# Refining a minibinder against a Bacteroidota four-helix bundle

A methionine stands out on one helix of this target, a long, flexible side chain on a face otherwise rich in glycine and alanine. The target is a four-helix bundle protein from Bacteroidota, possibly a single domain of it, and the binder is an 86-residue minibinder. Every structure and outcome here is computed, and none is measured.

Target sequence: MKNYLHTPIYKKSEEIFETLKAITDLFPEDDPMLSDLKGQLLGDAMLIQAKLAGAFGVKLYDLKMENATLIRKAARDLMVSYHTLKMLGFEDLEYYQLIRKQIEEFRLLFIEWVAGFNSKHFITDNWGLFNPPGIAPDYEQRSDELNFLDEDDESDIQ

Starting binder: MDEEEEEEEEELEEAIEELEELIDEIEGGKYEDELSEALEYLAEIISEILSFSGSASDEDWDLLGKAAIIYSLVEEADLYERRRSR

In silico complex, binder last:
Amino acid sequence: MKNYLHTPIYKKSEEIFETLKAITDLFPEDDPMLSDLKGQLLGDAMLIQAKLAGAFGVKLYDLKMENATLIRKAARDLMVSYHTLKMLGFEDLEYYQLIRKQIEEFRLLFIEWVAGFNSKHFITDNWGLFNPPGIAPDYEQRSDELNFLDEDDESDIQ
Amino acid sequence: MDEEEEEEEEELEEAIEELEELIDEIEGGKYEDELSEALEYLAEIISEILSFSGSASDEDWDLLGKAAIIYSLVEEADLYERRRSR
Repeated sequence: MKNYLHTPIYKKSEEIFETLKAITDLFPEDDPMLSDLKGQLLGDAMLIQAKLAGAFGVKLYDLKMENATLIRKAARDLMVSYHTLKMLGFEDLEYYQLIRKQIEEFRLLFIEWVAGFNSKHFITDNWGLFNPPGIAPDYEQRSDELNFLDEDDESDIQ
Repeated sequence: MDEEEEEEEEELEEAIEELEELIDEIEGGKYEDELSEALEYLAEIISEILSFSGSASDEDWDLLGKAAIIYSLVEEADLYERRRSR
């Protein structure tokens, strides 16, 4: 479970969070709009870390994909927040370019990470959104397709 | 530091201590059968700490990050158990 802490994608998410903390420490203390934005930016970075941990903690393809979509949204929101900072007059805006660079590096790691999801480890998503390729929303799995749920049951733990 | 600021800091410290205790209880397995209750408590305490966001230290933000991770792990465990019983 905690092996995710050593993955390149999780380490990059930590880097983004730490860089955001450093940048938001530069916000003027008496600017209510930037103070409010700080909570939003750090919240997005925390969401990326939390959803990575959650996705590593489950076997199911659709649950991993759901976490991946939330991660993608948060990362995209951080990327475009550059424009909000510019509109609000943040004087040290050039430091935010580091965040945008780190998010591009994260996106490359994200592509490889999603490609590694095991497409055989799934329960059909009857909403039709997060099924592995080729699986319809009404696909009824055979009993032998669900054996992976039992193979890592707590009964096998030493 | 005036008296109002001291009261806010004490309230924030108390909420931080409550969050640490709740995280320990969750990690110790207290809520294995009632994961939704753990999620409700986490959400309430996180929200309380966030009401002090202007006063939050770097350490407070790090604790909130840990709480968000624990929330996500509990949520996924709950969803997984619901899905595997279909």

The binder meets the target with its third helix. At one end, binder residues 58 and 62 face the target's charged E18, K21 and D25. The middle crosses that methionine, M46, and nearby A50. The far end reaches the target's loops around L60 and I123.

Each design alters the current lead, the best binder so far, and is judged against it. Substitutions always refer to the binder.

## 1. A77K

With A77K in place, the binder is predicted to outbind the starting design. Position 77 lies on the third helix, but neither alanine nor lysine makes a steady contact with the target, so the contacts do not explain the gain. Lysine might offset some negative charge on this very acidic binder. This design becomes the current lead.

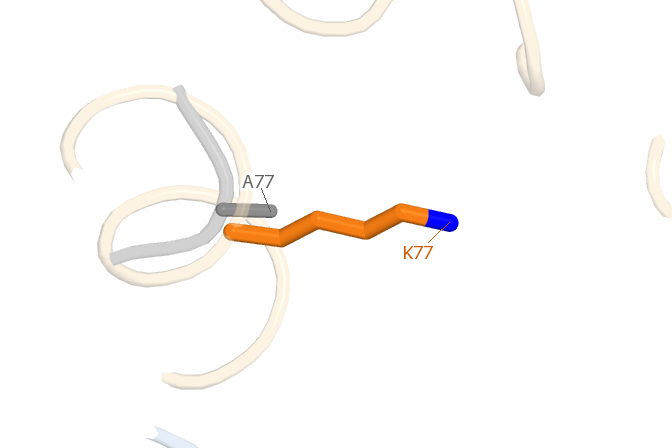
Close-up of A77K, with the old side chain gray and the new one orange; target residues would be blue, but none is near enough to be drawn. The close-ups each come from a single predicted structure, whose polar contacts are dashed; only those that persist from model to model count as bonds in the text.

## 2. D58N+G65A

If the binder takes on D58N+G65A, its engagement with the target is expected to improve. Binder D58 sits close to the like charge of target D25. Neutral N58 instead hydrogen-bonds to D25 and rests against K21. Further along, G65 only grazes target M46, whereas A65 reaches F17, and binder A68 now meets M46.

Relieving repulsion and replacing a glycine with helix-friendly alanine are both plausible benefits, though their shares cannot be separated. Both substitutions enter the current lead.

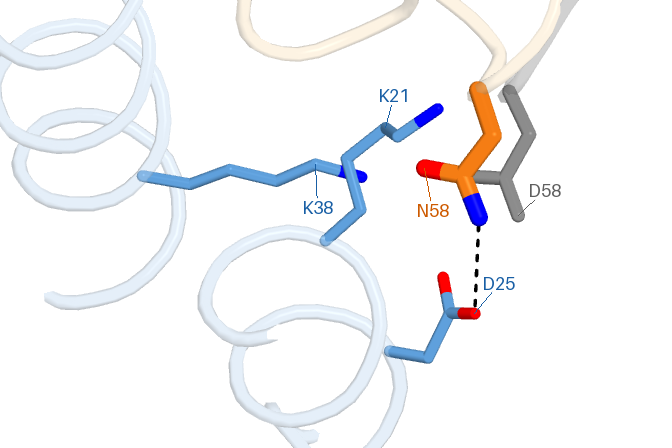
D58N beside target residues K21, D25 and K38.

## 3. W61Y+E76G

Once W61Y+E76G is introduced, the modelled interaction persists at about the same strength. Binder W61 covers target G39, L42 and M46, while tyrosine touches K38 and L42. G76 gives up the glutamate's hydrogen bond to target N67 and its contact with G54, and only brushes V58.

Elsewhere, binder S72 gains a hydrogen bond to target K51, and A65 replaces A68 against M46. These adjustments may compensate, but a paired result cannot show that either substitution is harmless alone. The current lead stays.

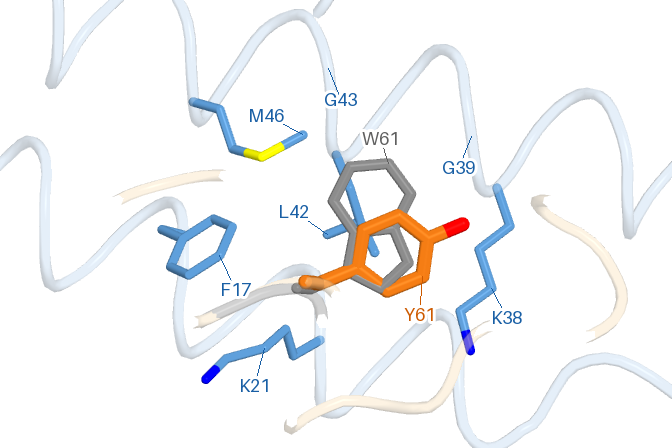
W61Y among target residues F17, K21, K38, G39, L42, G43 and M46.

## 4. A65P+I69T

For A65P+I69T, the prediction is a large impairment of binding. The local contacts hardly show why: P65 still touches target F17, and T69 meets Q49, A50 and A53 as isoleucine does. Binder N58 does lose its hydrogen bond to target D25, although it stays in contact.

Proline lacks the backbone NH that a helix needs and may distort this one, while threonine offers less nonpolar surface. Either could contribute, and neither is kept.

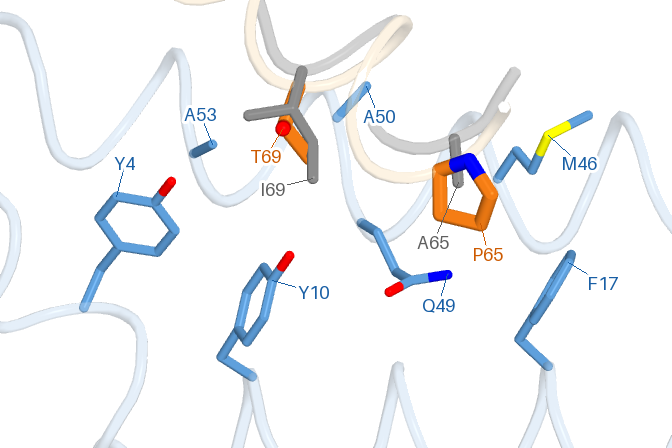
A65P and I69T with target residues Y4, Y10, F17, M46, Q49, A50 and A53.

## 5. L64M

Introduced into this binder, L64M is a neutral change for predicted binding. Both side chains lie against target M46. They are nonpolar and similar in size, which probably makes them interchangeable here. The current lead retains leucine.

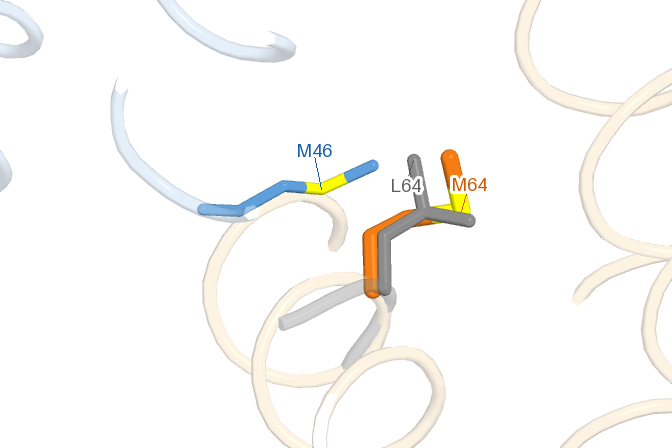
L64M next to target M46.

## 6. R83N

R83N seems to diminish the computed affinity. Near the end of the third helix, R83 lies along target L60 and I123 and forms a salt bridge with the target's D62. Asparagine keeps only the L60 contact.

Arginine combines a long stem that can cover nonpolar groups with a positively charged tip. The short, neutral replacement probably fails to supply either the reach or the charge, and R83 stays.

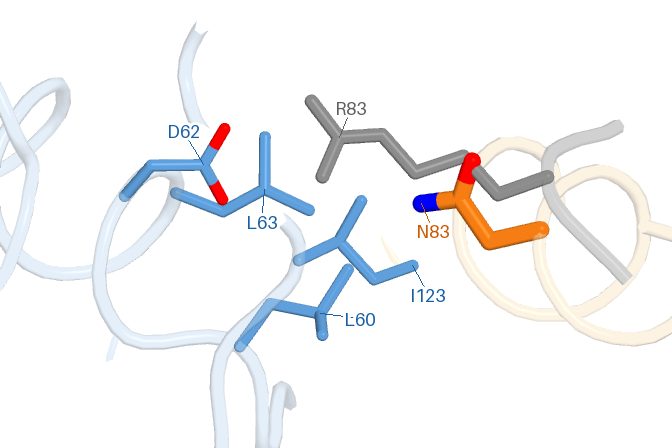
R83N with target residues L60, D62, L63 and I123.

## 7. I69K

With I69K in place, the binder is predicted to match the current lead. Lysine preserves isoleucine's contacts with target Q49, A50 and A53, and also touches and hydrogen-bonds to Y10. Its carbon chain apparently stands in for isoleucine. The added bond brings no net gain, perhaps because water already satisfies such groups well. I69 is retained.

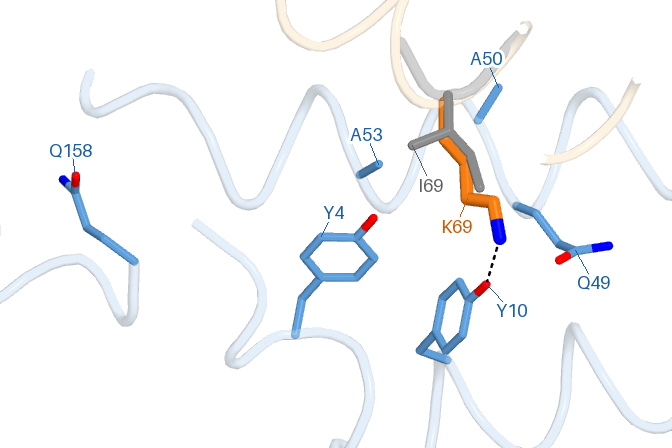
I69K near target residues Y4, Y10, Q49, A50, A53 and Q158.

## 8. N58L+S72H

If the binder takes on N58L+S72H, its predicted engagement is severely impaired. The variant has no reliable placement on the target, so its contacts cannot be read.

In the current lead, N58 hydrogen-bonds to target D25, which leucine's side chain cannot do. Small S72 sits against target A50 and bonds to its backbone, where a histidine ring may not fit. Either change could be responsible, and both are dropped.

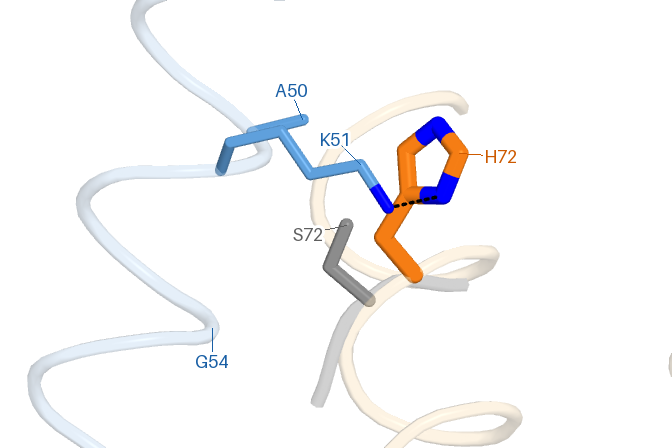
S72H with target residues A50, K51 and G54.

## 9. A65L+R86I

Once A65L+R86I is introduced, the computed interaction is essentially unaltered. L65 keeps alanine's contact with target F17 and extends to M46 and Q49. Position 86, in the binder's tail, has no lasting contact as either arginine or isoleucine. There appears to be room for a larger nonpolar group at 65, but the pair earns nothing from it and is not carried forward.

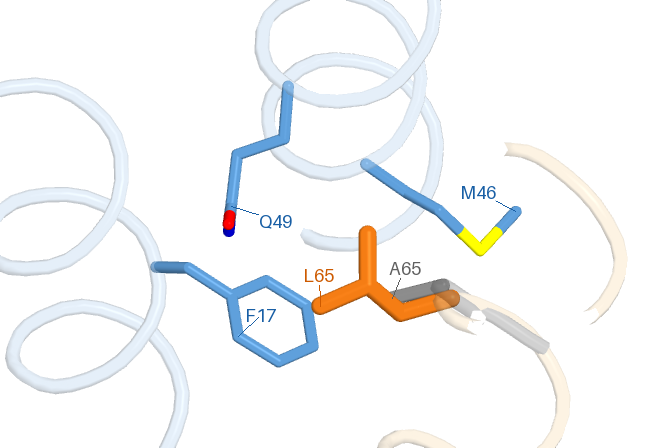
A65L beside target residues F17, M46 and Q49.

## 10. D62M+Y80R

D62M+Y80R brings a large predicted loss, and no binding arrangement can be modelled with confidence. In the current lead, the binder's D62 forms a salt bridge with target K21, despite lying near the like charge of E18. Binder Y80 touches target L149 and hydrogen-bonds to its backbone.

Methionine cannot form that salt bridge, and arginine brings positive charge toward target K59. Both are possible causes, and neither substitution is adopted.

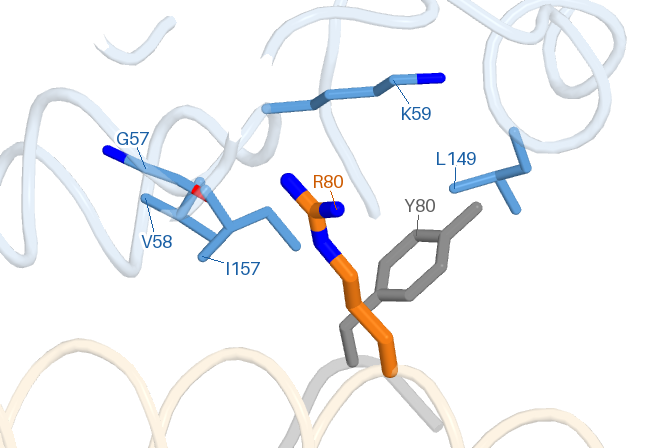
Y80R, with the variant laid onto the earlier design's pose, near target residues G57, V58, K59, L149 and I157.

## 11. A68L+Y80F

Introduced together, A68L+Y80F is predicted to be neutral for binding. L68 meets target M46 as alanine does, and binder A65 now touches it too. F80 lacks the hydroxyl that bonds to the target's L149 backbone, but contacts both L149 and L60. That bond therefore looks dispensable, at least in this pairing. The current lead is unchanged.

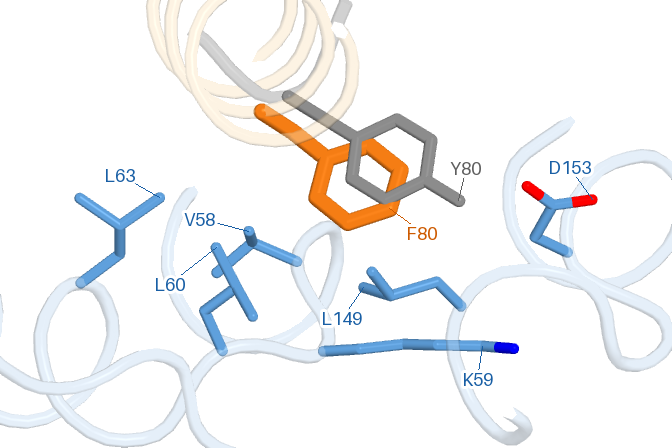
Y80F among target residues V58, K59, L60, L63, L149 and D153.

## 12. L73I+Y80E

L73I+Y80E seems to enhance the modelled affinity. I73 keeps leucine's contact with target A53 and exchanges I157 for Y4. E80 leaves target L149 for a different loop, lying against V58 and L60 and hydrogen-bonding to the backbone of K59 and L60.

A carboxylate is a good acceptor for the exposed backbone NH groups of a loop, which may anchor this end of the helix. The gain belongs to the pair, however, and both substitutions join the current lead.

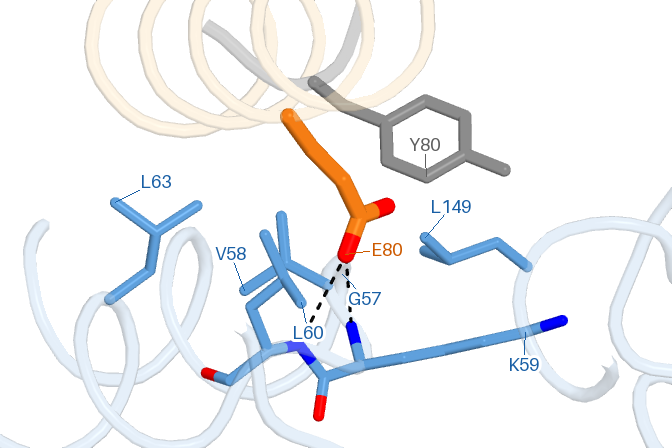
Y80E with target residues G57, V58, K59, L60, L63 and L149.

## 13. A15I+W61Y

With A15I+W61Y in place, the binder is expected to underperform the current lead. Position 15, on the first helix, has no steady target contact before or after. W61 covers target G39, L42, G43 and M46, whereas Y61 leaves the glycines and touches K38, L42 and M46.

Binder L64 and A65 replace A68 against M46, and I69 loses target A53. Poorer packing is a plausible cause, though this design cannot exclude an indirect effect of A15I. Neither is kept.

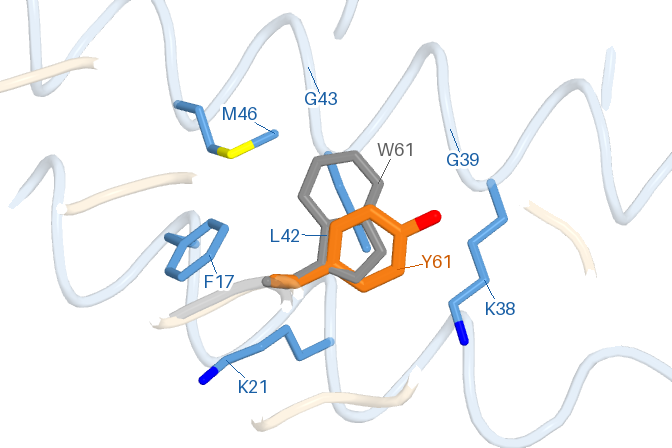
W61Y, from the paired design, with target residues F17, K21, K38, G39, L42, G43 and M46.

## 14. W61Y

If the binder takes on W61Y alone, its predicted engagement is impaired. Tyrosine touches only target K38 and L42, and the neighboring binder residues rearrange as in design 13. This substitution is thus enough to cause a loss without A15I.

Glycines leave a shallow hollow on a helix, which tryptophan's broad rings probably fill better. Design 3 tolerated tyrosine, but alongside E76G and on an earlier lead, so the cost seems to depend on context. W61 stays.

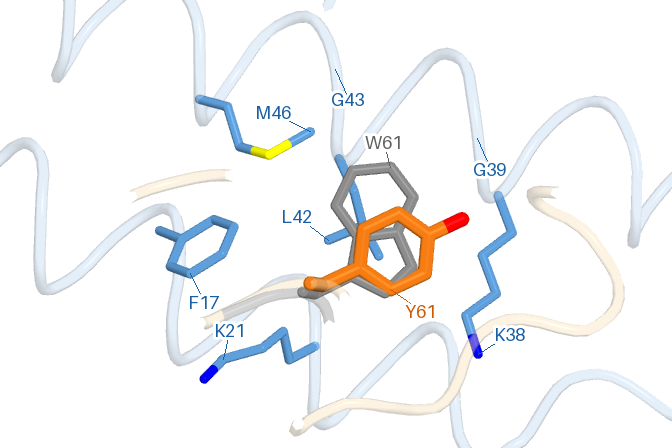
W61Y alone, with target residues F17, K21, K38, G39, L42, G43 and M46.

## 15. A65D+E80I

Once A65D+E80I is introduced, the modelled interaction weakens greatly, and the binder shifts on the target. D65 leaves target F17, hydrogen-bonding to Y4 and Y10 and touching A53. I80 loses the hold on the V58 to L60 loop and meets L149. Binder N58 parts from target K21 and D25, and W61 loses G39 while gaining F17.

A charge probably suits the nonpolar patch at F17 poorly, and isoleucine cannot make glutamate's hydrogen bonds. The new contacts belong to a displaced helix and do not make up the loss. Both substitutions are discarded.

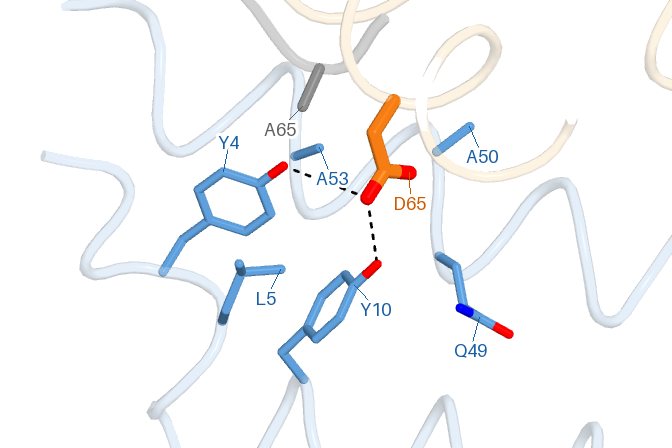
A65D, with the old binder laid onto the new pose, near target residues Y4, L5, Y10, Q49, A50 and A53.

## The resulting binder

The best overall is design 12, which carries D58N+G65A+L73I+A77K+Y80E. It is predicted to bind far better than the starting design, with a confidently modelled interface.

Final sequence: MDEEEEEEEEELEEAIEELEELIDEIEGGKYEDELSEALEYLAEIISEILSFSGSASNEDWDLLAKAAIIYSIVEEKDLEERRRSR

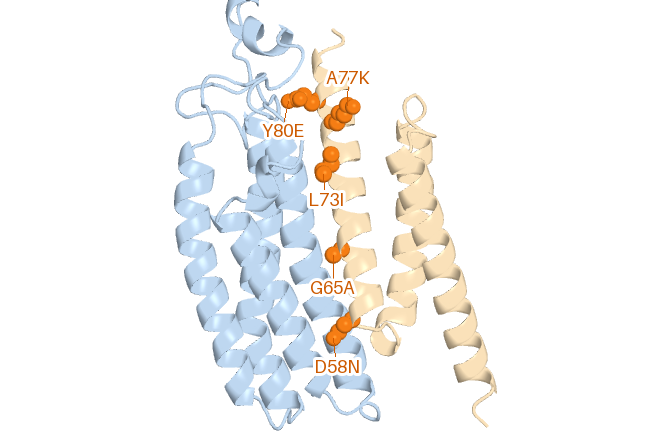
The whole final complex, with the target pale blue, the binder pale orange and side chains that differ from the start as orange spheres.

## What this target wants from a binder

The predictions favor one unbroken helix with a largely nonpolar middle and polar anchors at both ends. The clearest single-substitution evidence supports tryptophan at binder position 61, over the target's G39 and G43, and arginine at 83, reaching the target's D62 and I123. Lysine at 77 is also favored, without any steady contact.

Paired designs suggest a neutral hydrogen-bonding residue at 58 facing target D25, an acid at 62 facing K21, and a small serine at 72 against A50. They also favor alanine at 65 beside target F17, isoleucine at 73 against A53, and glutamate at 80 to meet the backbone of K59 and L60. Binder positions 64, 65, 68 and 69 accept some other side chains with nonpolar bulk, though without predicted gain.

The models argue against shrinking W61 or R83. Less certainly, because these were tested only in pairs, they discourage proline or aspartate at 65, a bulky ring at 72, arginine at 80, and nonpolar replacements for the polar anchors at 58, 62 and 80.